Antibody Fv design against a Pirellulaceae Hpt domain protein

The binder covers a mostly helical surface of an Hpt domain protein from Pirellulaceae, where a valine-rich hydrophobic patch lies beside a band of charged side chains. All structures here, and all verdicts on whether a swap strengthens, weakens or maintains binding, come from computation rather than measurement.

Target sequence: MNPTPNSLPDLRQLNQRLALHGVRVQAFLDGLTPRLDQLVRAVAEGNMAEVGRTSHFIHRCCDVYGYDDLAVKAGEVCQAAAACESMEVVGRKVVRLVGAFGRTSEGGQVTMAT

Starting Fv: VH: QVQLQQSRAELARPGASVKMSCKASGYIPVFLYMQWVKQRPGQALEWIGYIVVQVLYSKNNQKFKDKATLTADKSSSTAYMQLSSLTSDDSAVYYCARQEGKNRYWGQGTTLTVSS VL: DIVLTQSPAILSVTPGDSVSLSCRASQSVGNYLHWYQQRSHESPRLLITYATTLASGIPSRFSGNGSGTDFTLNINSVETEDFGMYFCQQSYSSTLTFGGGTKLEIK

This is the structural model for those sequences.
């Protein structure tokens, strides 16, 4: 039996870890915002090759940094592009990915009005 | 063949607001990506932002975050830009552009003159 | 913001000449660099997308090359309708920026 310790790091240490993680998460998401803009533009262009390249990059970054939900959603875009699904299908998957990023970043605002 | 129709020229006083429109016609893709660009006489183009009309997803250049508000009406395939707190620096031609395949089609421009 | 510096500012040529217009980015933009033409009193017109890809309906006398920070628009055998302004634009960053332009004028 592998019980989860009830007495994890004290609250002060835990709070410090959460604060550092939050800063790292925001910096990571801010760094990907230009790639999301490129992906949205590629869908509008009907540029499936660019959709594939950009979504694959986002997938790899999210996977490496442990952002599993974002990695799954980016992977679905990449797989849809590789399978030559319609741009309508691909576009809906991109909207889901952008929604999962649903955050504002310094220097640019991402607005979801749905 | 006109695929973007922009609203007519505007004359405004300092401090006022104006709202311009850009209506797409012809084939309307699932992602109608429309962007706005400012050009003062003899000056370079400045990017204001974009909106994807069908999903009301928009992003502004931070330089214009307090100046320009981008909206759209999905049912009419029309994008709007409202400019607030007008000054003489806002006097310019404003273009909208839509993406279609490898091409980017531009509207005819809307001239705004802000005079005191 | 990524600054795009275009040179020369003015290029005076005779129809039939071949010319190259330069665009230099303040940091790498990969291949996310696009070229526009703007004739006097007209809306901009996309010539080249992704550094090298000709937009639909653009004559083959136009070509683009480069990647990263240094980009070139080539016009082989300039025609009278080619005179006007030429702008580069990057789409690598969240804020799109345009170069200051090169005026191509008749000598």
């Amino acid at each position: 039996m592998n019980p989860t310790p009830n007495s994890l790091p004290d609250l002060r240490q835990l709070n410090q870890r959460l604060a550092l993680h939050g800063v790292r998460v925001q910096a990571f998401l801010d760094g990907l915002t230009p790639r999301l803009d490129q992906l949205v533009r590629a869908v509008a262009e009907g540029n499936m090759a660019e959709v594939g390249r950009t979504s694959h990059f986002i997938h790899r970054c999210c996977d490496v940094y442990g952002y599993d939900d974002l990695a799954v959603k980016a992977g679905e875009v990449c797989q849809a592009a590789a399978a030559c699904e319609s741009m309508e299908v691909v576009g809906r998957k991109v909207v889901r990915l952008v929604g999962a990023f649903g955050r504002t970043s310094e220097g640019g605002q991402v607005t979801m009005a749905t | 063949q006109v695929q973007l129709q922009q609203s007519r020229a505007e004359l405004a006083r300092p401090g006022a607001s104006v709202k311009m429109s850009c209506k797409a016609s012809g084939y309307i893709p699932v992602f109608l990506y429309m962007q706005w660009v400012k050009q003062r006489p003899g000056q370079a183009l400045e990017w204001i932002g974009y909106i994807v009309v069908q999903v009301l997803y928009s992003k502004n250049n931070q330089k214009f975050k307090d100046k320009a508000t981008l909206t759209a009406d999905k049912s009419s395939s029309t994008a709007y830009m409202q400019l607030s707190s007008l000054t003489s620096d806002d006097s310019a031609v404003y273009y909208c552009a839509r993406q279609e395949g490898k091409n980017r089609y531009w509207g005819q421009g809307t001239t705004l003159t802000v005079s005191s | 913001d990524i600054v795009l510096t275009q040179s020369p500012a003015i290029l005076s040529v005779t129809p039939g000449d071949s010319v190259s217009l330069s665009c230099r980015a303040s940091q790498s933009v990969g291949n996310y660099l696009h070229w526009y033409q703007q004739r006097s009193h007209e809306s901009p017109r996309l010539l080249i997308t992704y550094a090298t890809t000709l937009a639909s309906g653009i004559p083959s006398r136009f070509s683009g090359n480069g990647s990263g920070t240094d980009f070139t628009l080539n016009i082989n055998s300039v025609e009278t309708e080619d005179f006007g302004m030429y702008f580069c634009q990057q789409s690598y960053s969240s804020t799109l920026t345009f170069g200051g332009g090169t005026k191509l004028e008749i000598k």

Numbering runs sequentially along each chain. Binder residues carry VH or VL, and residues without a chain label belong to the target.

At the start, VH F31, VH Y33 and VH Y57 cover the patch around V40, V43, A44, V95 and V98. Along the charged band, VH K59 forms a salt bridge with D37 and VH R104 with E45, while the VL loops hydrogen-bond to residues including R41, E45 and E50. Each round modifies the baseline, the best design so far, and is compared with it.

Round 1. VH takes K to V at position 59 and G to N at position 101. The result is level by the score, and neither swap is kept. The pose shifts: VH V59 gives up the D37 salt bridge and rests against R103, while VH N101 reaches G46. D37 also trades its hydrogen bond with VH Y50 for one with VH Y57, so gains may offset losses.

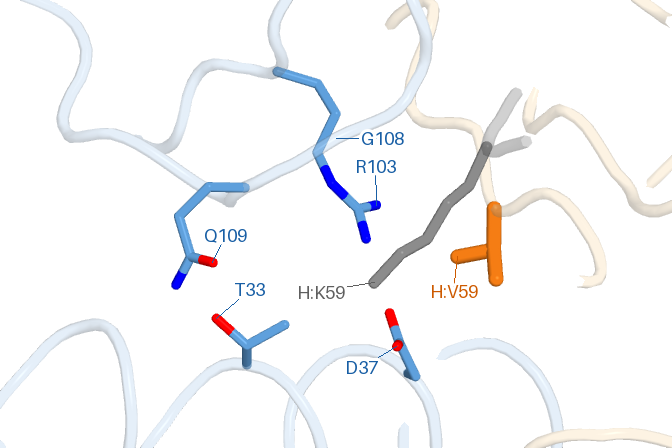
VH K to V at position 59, with the old side chain gray, the new one orange, and target T33, D37, R103, G108 and Q109 blue. Each close-up shows one of several predicted models, with close polar atoms joined by dashes; the description keeps to bonds found in a majority of the models.

Round 2. K to E at VH position 59 comes with S to R at VL position 91 and Y to R at VL position 92. The variant is far inferior by the score and is dropped. It cannot be placed reliably on the target, so its contacts are unknown. Repulsion is plausible, since the old pose would put glutamate near D37 and arginines near R35 and R41, but no single swap can be blamed.

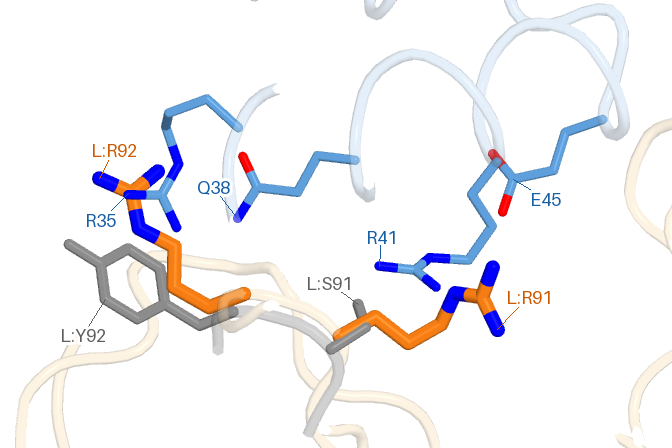
VL Y to R at position 92 and S to R at position 91, laid onto the earlier pose beside target R35, Q38, R41 and E45.

Round 3. The swap is L to G at VH position 56, in CDR-H2. The modelled interaction gets stronger, and this becomes the baseline. Neither residue keeps a steady hold on the target. Nearby, VH Y57 gains L36 and VH K59 gains T33; farther off, VH V30 gains R92, while VL contacts with Q38 and R35 are lost. Glycine's backbone freedom may let the loop seat its other side chains better.

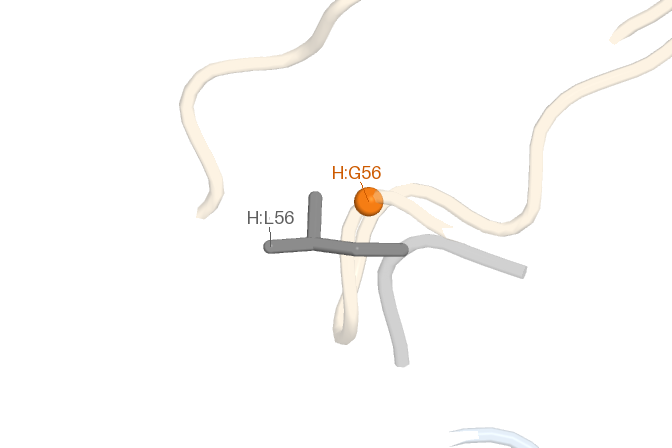
VH L to G at position 56, with the old binder laid onto the new pose and no target residue close enough to draw.

Round 4. VH takes E to V at position 100 and G to I at position 101, and VL takes Y to F at position 50. The modelled interaction weakens, so the baseline stands. VH V100 only grazes A44, as the glutamate does. VH I101 lies against G46 but lacks glycine's main-chain hydrogen bond with A44, and VL F50 still touches E45 but has no hydroxyl to bond with it. Losing these polar links may outweigh the added hydrophobic contact.

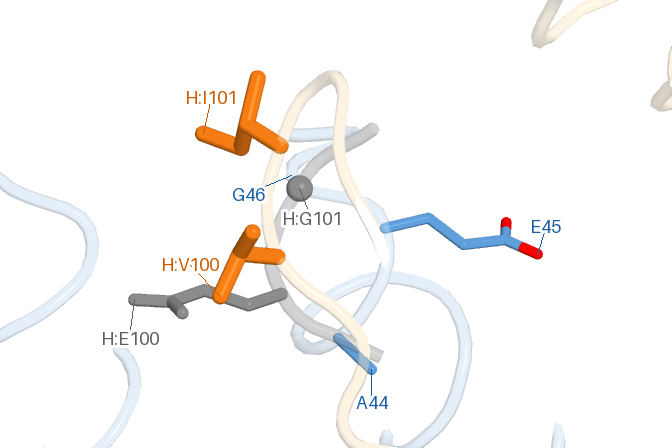
VH G to I at position 101 and E to V at position 100, near target A44, E45 and G46.

Round 5. M to I at VH position 34 is tried alone. It is inferior by the score and is not kept. Neither side chain at this CDR-H1 position contacts the target consistently, yet the L36 and T33 contacts from round 3 disappear while VL Y32 regains Q38. The effect seems indirect, perhaps through how the branched isoleucine supports the loops.

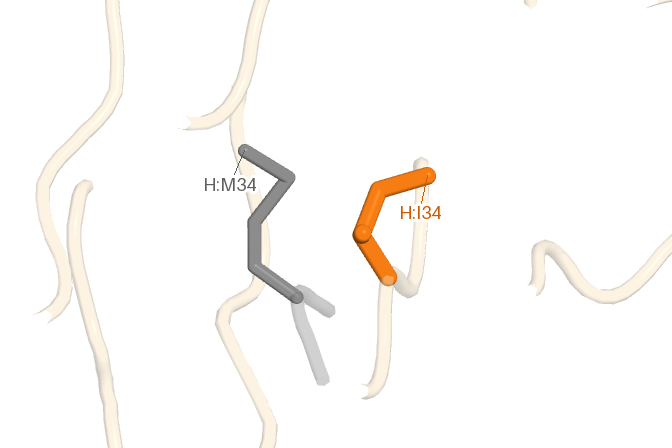
VH M to I at position 34, with no target residue within drawing range.

Round 6. The swaps are F to Y at VH position 31, K to Q at VH position 59 and S to L at VL position 91. Together they weaken the modelled interaction and are discarded. VH Y31 stays on the hydrophobic patch and adds a hydrogen bond to the V40 backbone, and VL L91 engages R41 more closely than serine. VH Q59, however, loses the salt bridge and only brushes D37 and T33. That loss or the cost of burying a hydroxyl could contribute, but the swaps cannot be separated.

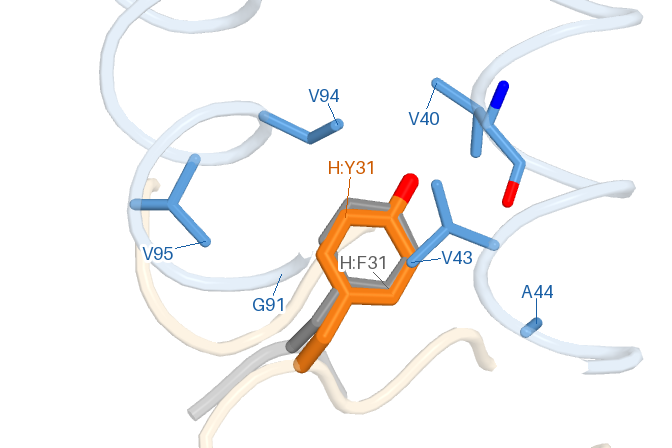
VH F to Y at position 31, among target V40, V43, A44, G91, V94 and V95.

Round 7. CDR-H2 receives V to M at VH position 55. By the score this is inferior, and valine stays. Valine sits against V95, V98 and G99, whereas methionine loses G99 and the pose shifts. Contacts with R92, L36 and T33 go too, despite gains at A44, Q38 and R35. The longer side chain probably fits poorly this close to the helix.

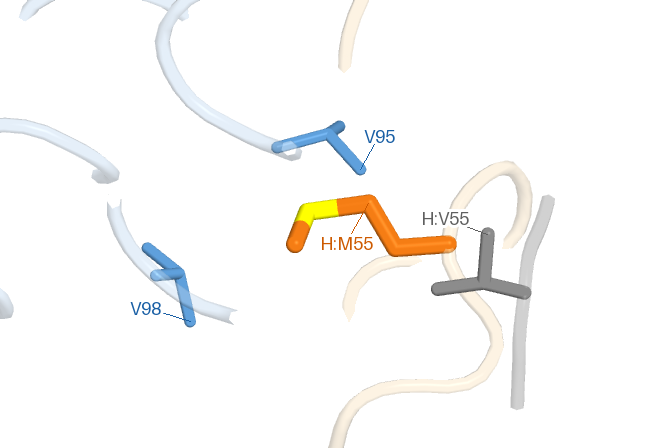
VH V to M at position 55, with the old binder laid onto the new pose, beside target V95 and V98.

Round 8. In CDR-L3, the swap is S to K at VL position 93. The modelled interaction is essentially unchanged, as is the baseline. Both residues bond to R41 through their own backbone, which may explain why the side chain matters little. New contacts from VH F31 to A44 and from VL Y50 to N47 bring no clear benefit.

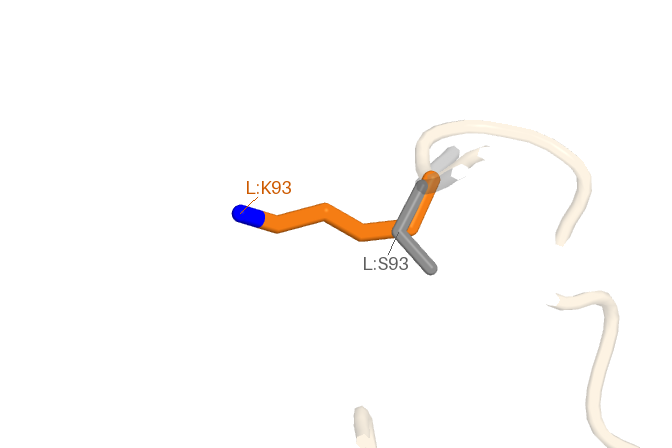
VL S to K at position 93, with no target residue near enough to show.

Round 9. VL takes L to I at position 96. The variant is about level with the baseline and is not adopted. Both isomers lie against R41, suggesting that either aliphatic shape serves here. Elsewhere, VL Y50 picks up N47 and VH K59 lets go of T33.

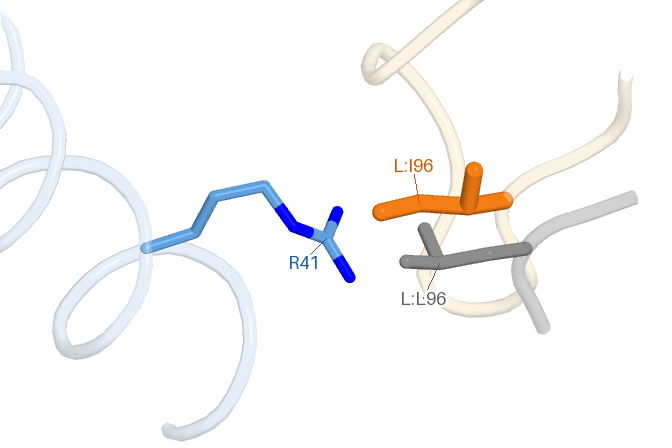
VL L to I at position 96, next to target R41.

Round 10. The swap is S to Q at VL position 93. The modelled interaction holds steady, and serine remains. The main-chain hydrogen bond to R41 persists, and neighbouring VL S94 settles against D37. As in round 8, the position appears to work through its backbone.

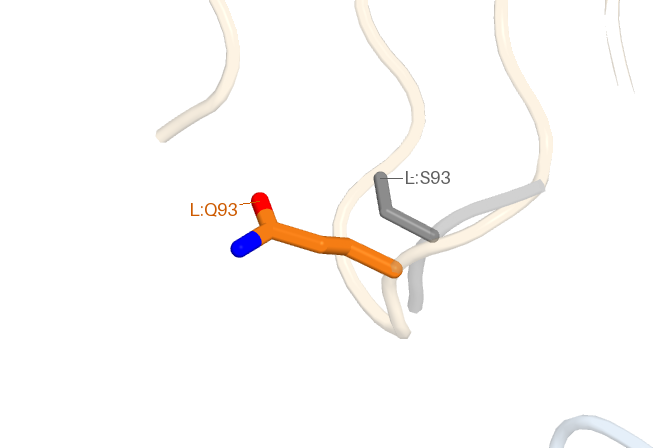
VL S to Q at position 93, with no target residue close enough to appear.

Round 11. K to S at VH position 59 is paired with S to H at VL position 91. The pair is superior by the score and is carried forward. VH S59 replaces the D37 salt bridge with a hydrogen bond. Where VL S91 only skims R41 and E45, histidine bonds to R41 through its backbone and both touches and hydrogen-bonds to E45. VH F31 also gains A44, and VL Y50 bonds to N47. Better pairing along the charged band is a likely reason, though neither swap is tested alone.

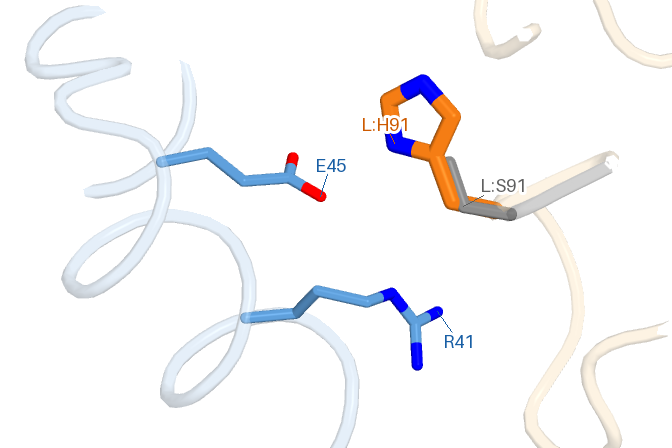
VL S to H at position 91, with target R41 and E45.

Round 12. VH takes Y to H at position 50, while VL takes Y to F at position 32 and H to R at position 91. The score hardly moves, and the baseline stands. VH H50 keeps the D37 hydrogen bond but loses V40, VL F32 touches E50 instead of bonding to it, and VL R91 forms a salt bridge with E45. These changes may cancel. Arginine at VL position 91 is tolerated in this setting, so round 2 does not rule it out.

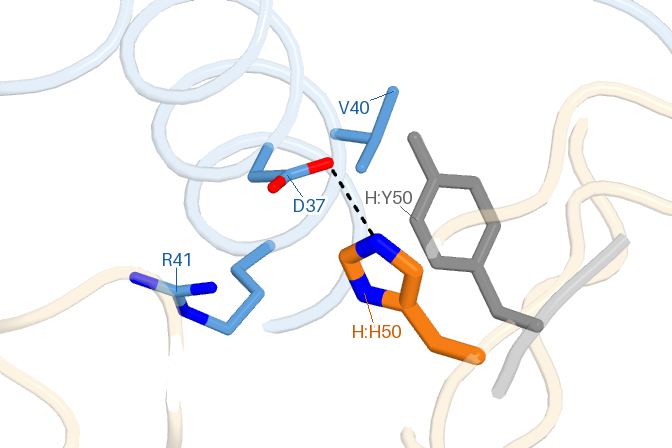
VH Y to H at position 50, facing target D37, V40 and R41.

Round 13. G to T at VH position 101 joins S to N at VL position 94 and L to F at VL position 96. The modelled interaction gets weaker, and none is kept. VL N94 exchanges the D37 hydrogen bond for bonds to R41 and the P34 backbone, and VL F96 stays against R41. VH T101 meets G46 and loses the A44 main-chain bond, echoing round 4. VH F31 also loses V95 and VH Y33 loses its packing against R41, so the extra bulk may unsettle the central fit.

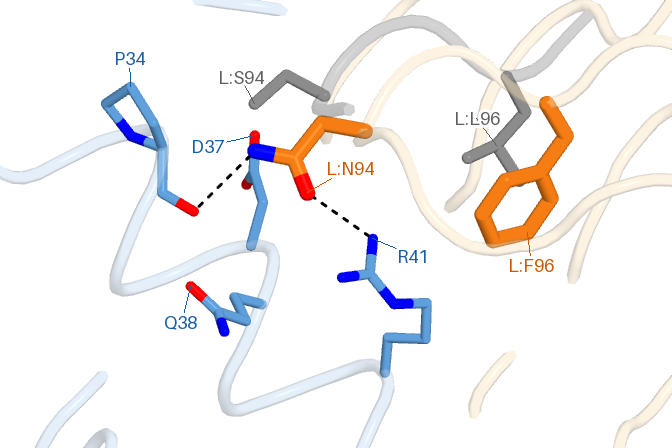
VL S to N at position 94 and L to F at position 96, near target P34, D37, Q38 and R41.

Round 14. VH receives V to Y at position 30 and G to N at position 101. The variant is comparable by the score and does not replace the baseline. VH Y30 keeps R92 but not E88. VH N101 preserves the backbone bond with A44, unlike isoleucine and threonine, which hints that this position tolerates a side chain without beta branching.

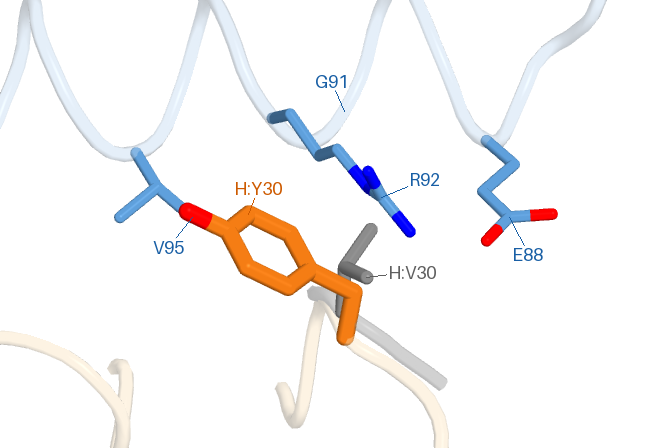
VH V to Y at position 30, beside target E88, G91, R92 and V95.

Round 15. The swaps, all in VH, are V to P at position 30, Y to L at position 33 and V to A at position 55. The modelled interaction strengthens, and all enter the baseline. VH P30 retains E88 and R92, VH L33 retains V40, R41 and A44, and VH A55 keeps V95 but releases G99. The gains lie elsewhere: VH Y27 hydrogen-bonds to E88 and VH V52 meets V40 and V98, although VH Y57 loses L36 and VL H91 its bond to R41. More compact side chains may let neighbours approach the helices, but the credit belongs to the set.

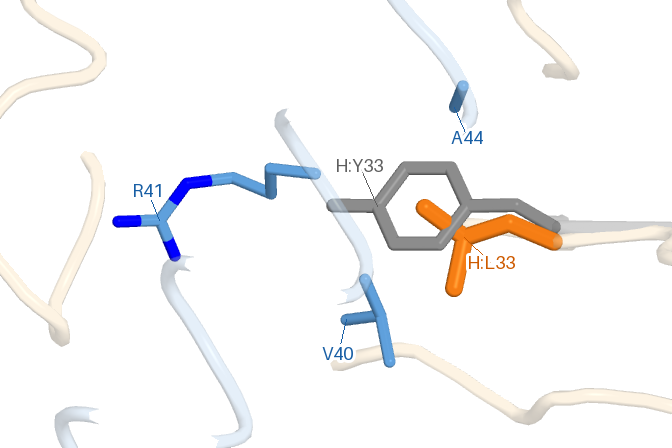
VH Y to L at position 33, against target V40, R41 and A44.

Round 16. L to E at VH position 33 is made alone. It proves inferior by the score, so leucine stays. Glutamate keeps V40 but loses R41 and A44, forming no salt bridge despite the nearby arginine. Since tyrosine and leucine both span these residues, the site probably calls for nonpolar surface and penalizes a partly buried charge.

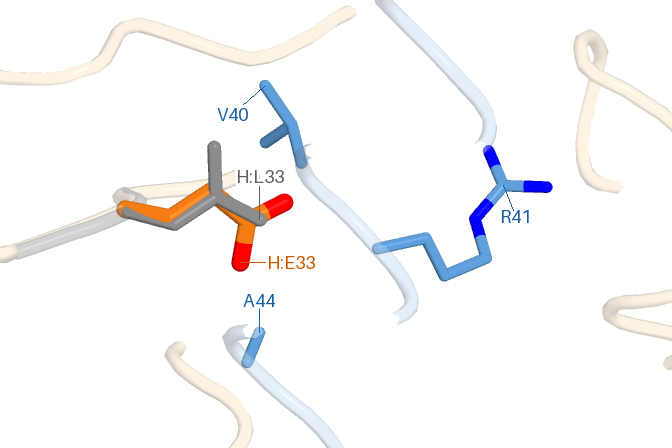
VH L to E at position 33, with target V40, R41 and A44.

Round 17. F to L at VH position 31 accompanies H to T at VL position 91. The modelled interaction stays about the same, and the baseline is retained. VH L31 holds V43, G91, V94 and V95 but no longer reaches V40 or A44. VL T91 makes no lasting contact where histidine bonds to E45, and VL Y50 loses its N47 hydrogen bond. The contacts do not explain why these losses cost so little.

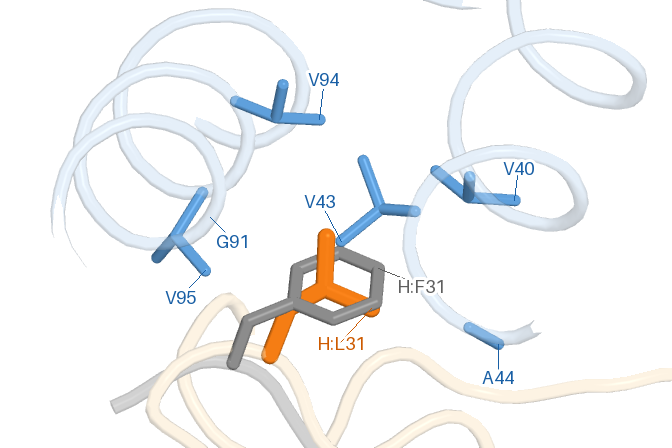
VH F to L at position 31, among target V40, V43, A44, G91, V94 and V95.

The best design overall comes from round 15. It is far superior to the start by the score, and its interface is predicted with confidence. It carries VH P30, VH L33, VH A55, VH G56, VH S59 and VL H91.

Final Fv: VH: QVQLQQSRAELARPGASVKMSCKASGYIPPFLLMQWVKQRPGQALEWIGYIVVQAGYSSNNQKFKDKATLTADKSSSTAYMQLSSLTSDDSAVYYCARQEGKNRYWGQGTTLTVSS VL: DIVLTQSPAILSVTPGDSVSLSCRASQSVGNYLHWYQQRSHESPRLLITYATTLASGIPSRFSGNGSGTDFTLNINSVETEDFGMYFCQQHYSSTLTFGGGTKLEIK

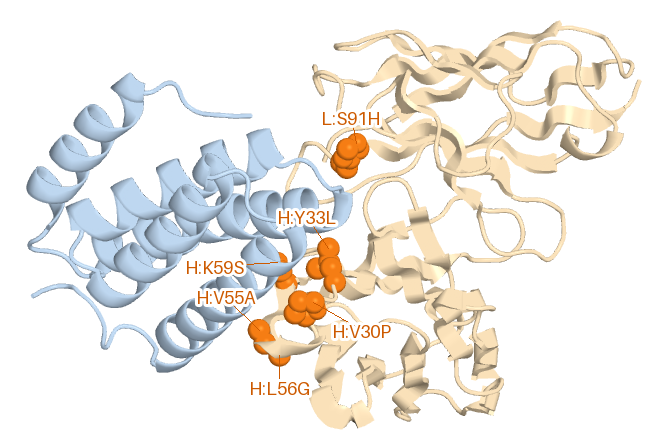
The final complex, with the target pale blue, the binder pale orange and side chains that differ from the start as orange spheres.

On the valine-rich patch, the predictions favor close nonpolar packing. VH position 31 bridges the helices bearing V40 and V95 with phenylalanine, and leucine appears tolerable. VH position 33 suits a hydrophobic residue across V40, R41 and A44, while VH V52 and VH Y57 cover V98. Around these, the preferred design has proline at VH position 30, a small side chain at VH position 55 and glycine at VH position 56, the only gain traced to a single swap.

Along the charged band, the predictions favor hydrogen-bonding partners: VH Y50, VH S59 and VL S94 for D37, VL Y50 and VL H91 for E45, and VL Y32 for E50. A salt bridge to D37 is not required, and VL position 91 allows some variety. R41 takes an aliphatic neighbour at VL position 96 and a backbone bond from VL position 93, whose side chain can vary.

The predictions argue against glutamate at VH position 33, methionine at VH position 55 and isoleucine at VH position 34. With less certainty, because the evidence comes from combined swaps, they also disfavor beta-branched residues at VH position 101, where the backbone meets A44, and placing several like charges opposite R35, D37 and R41.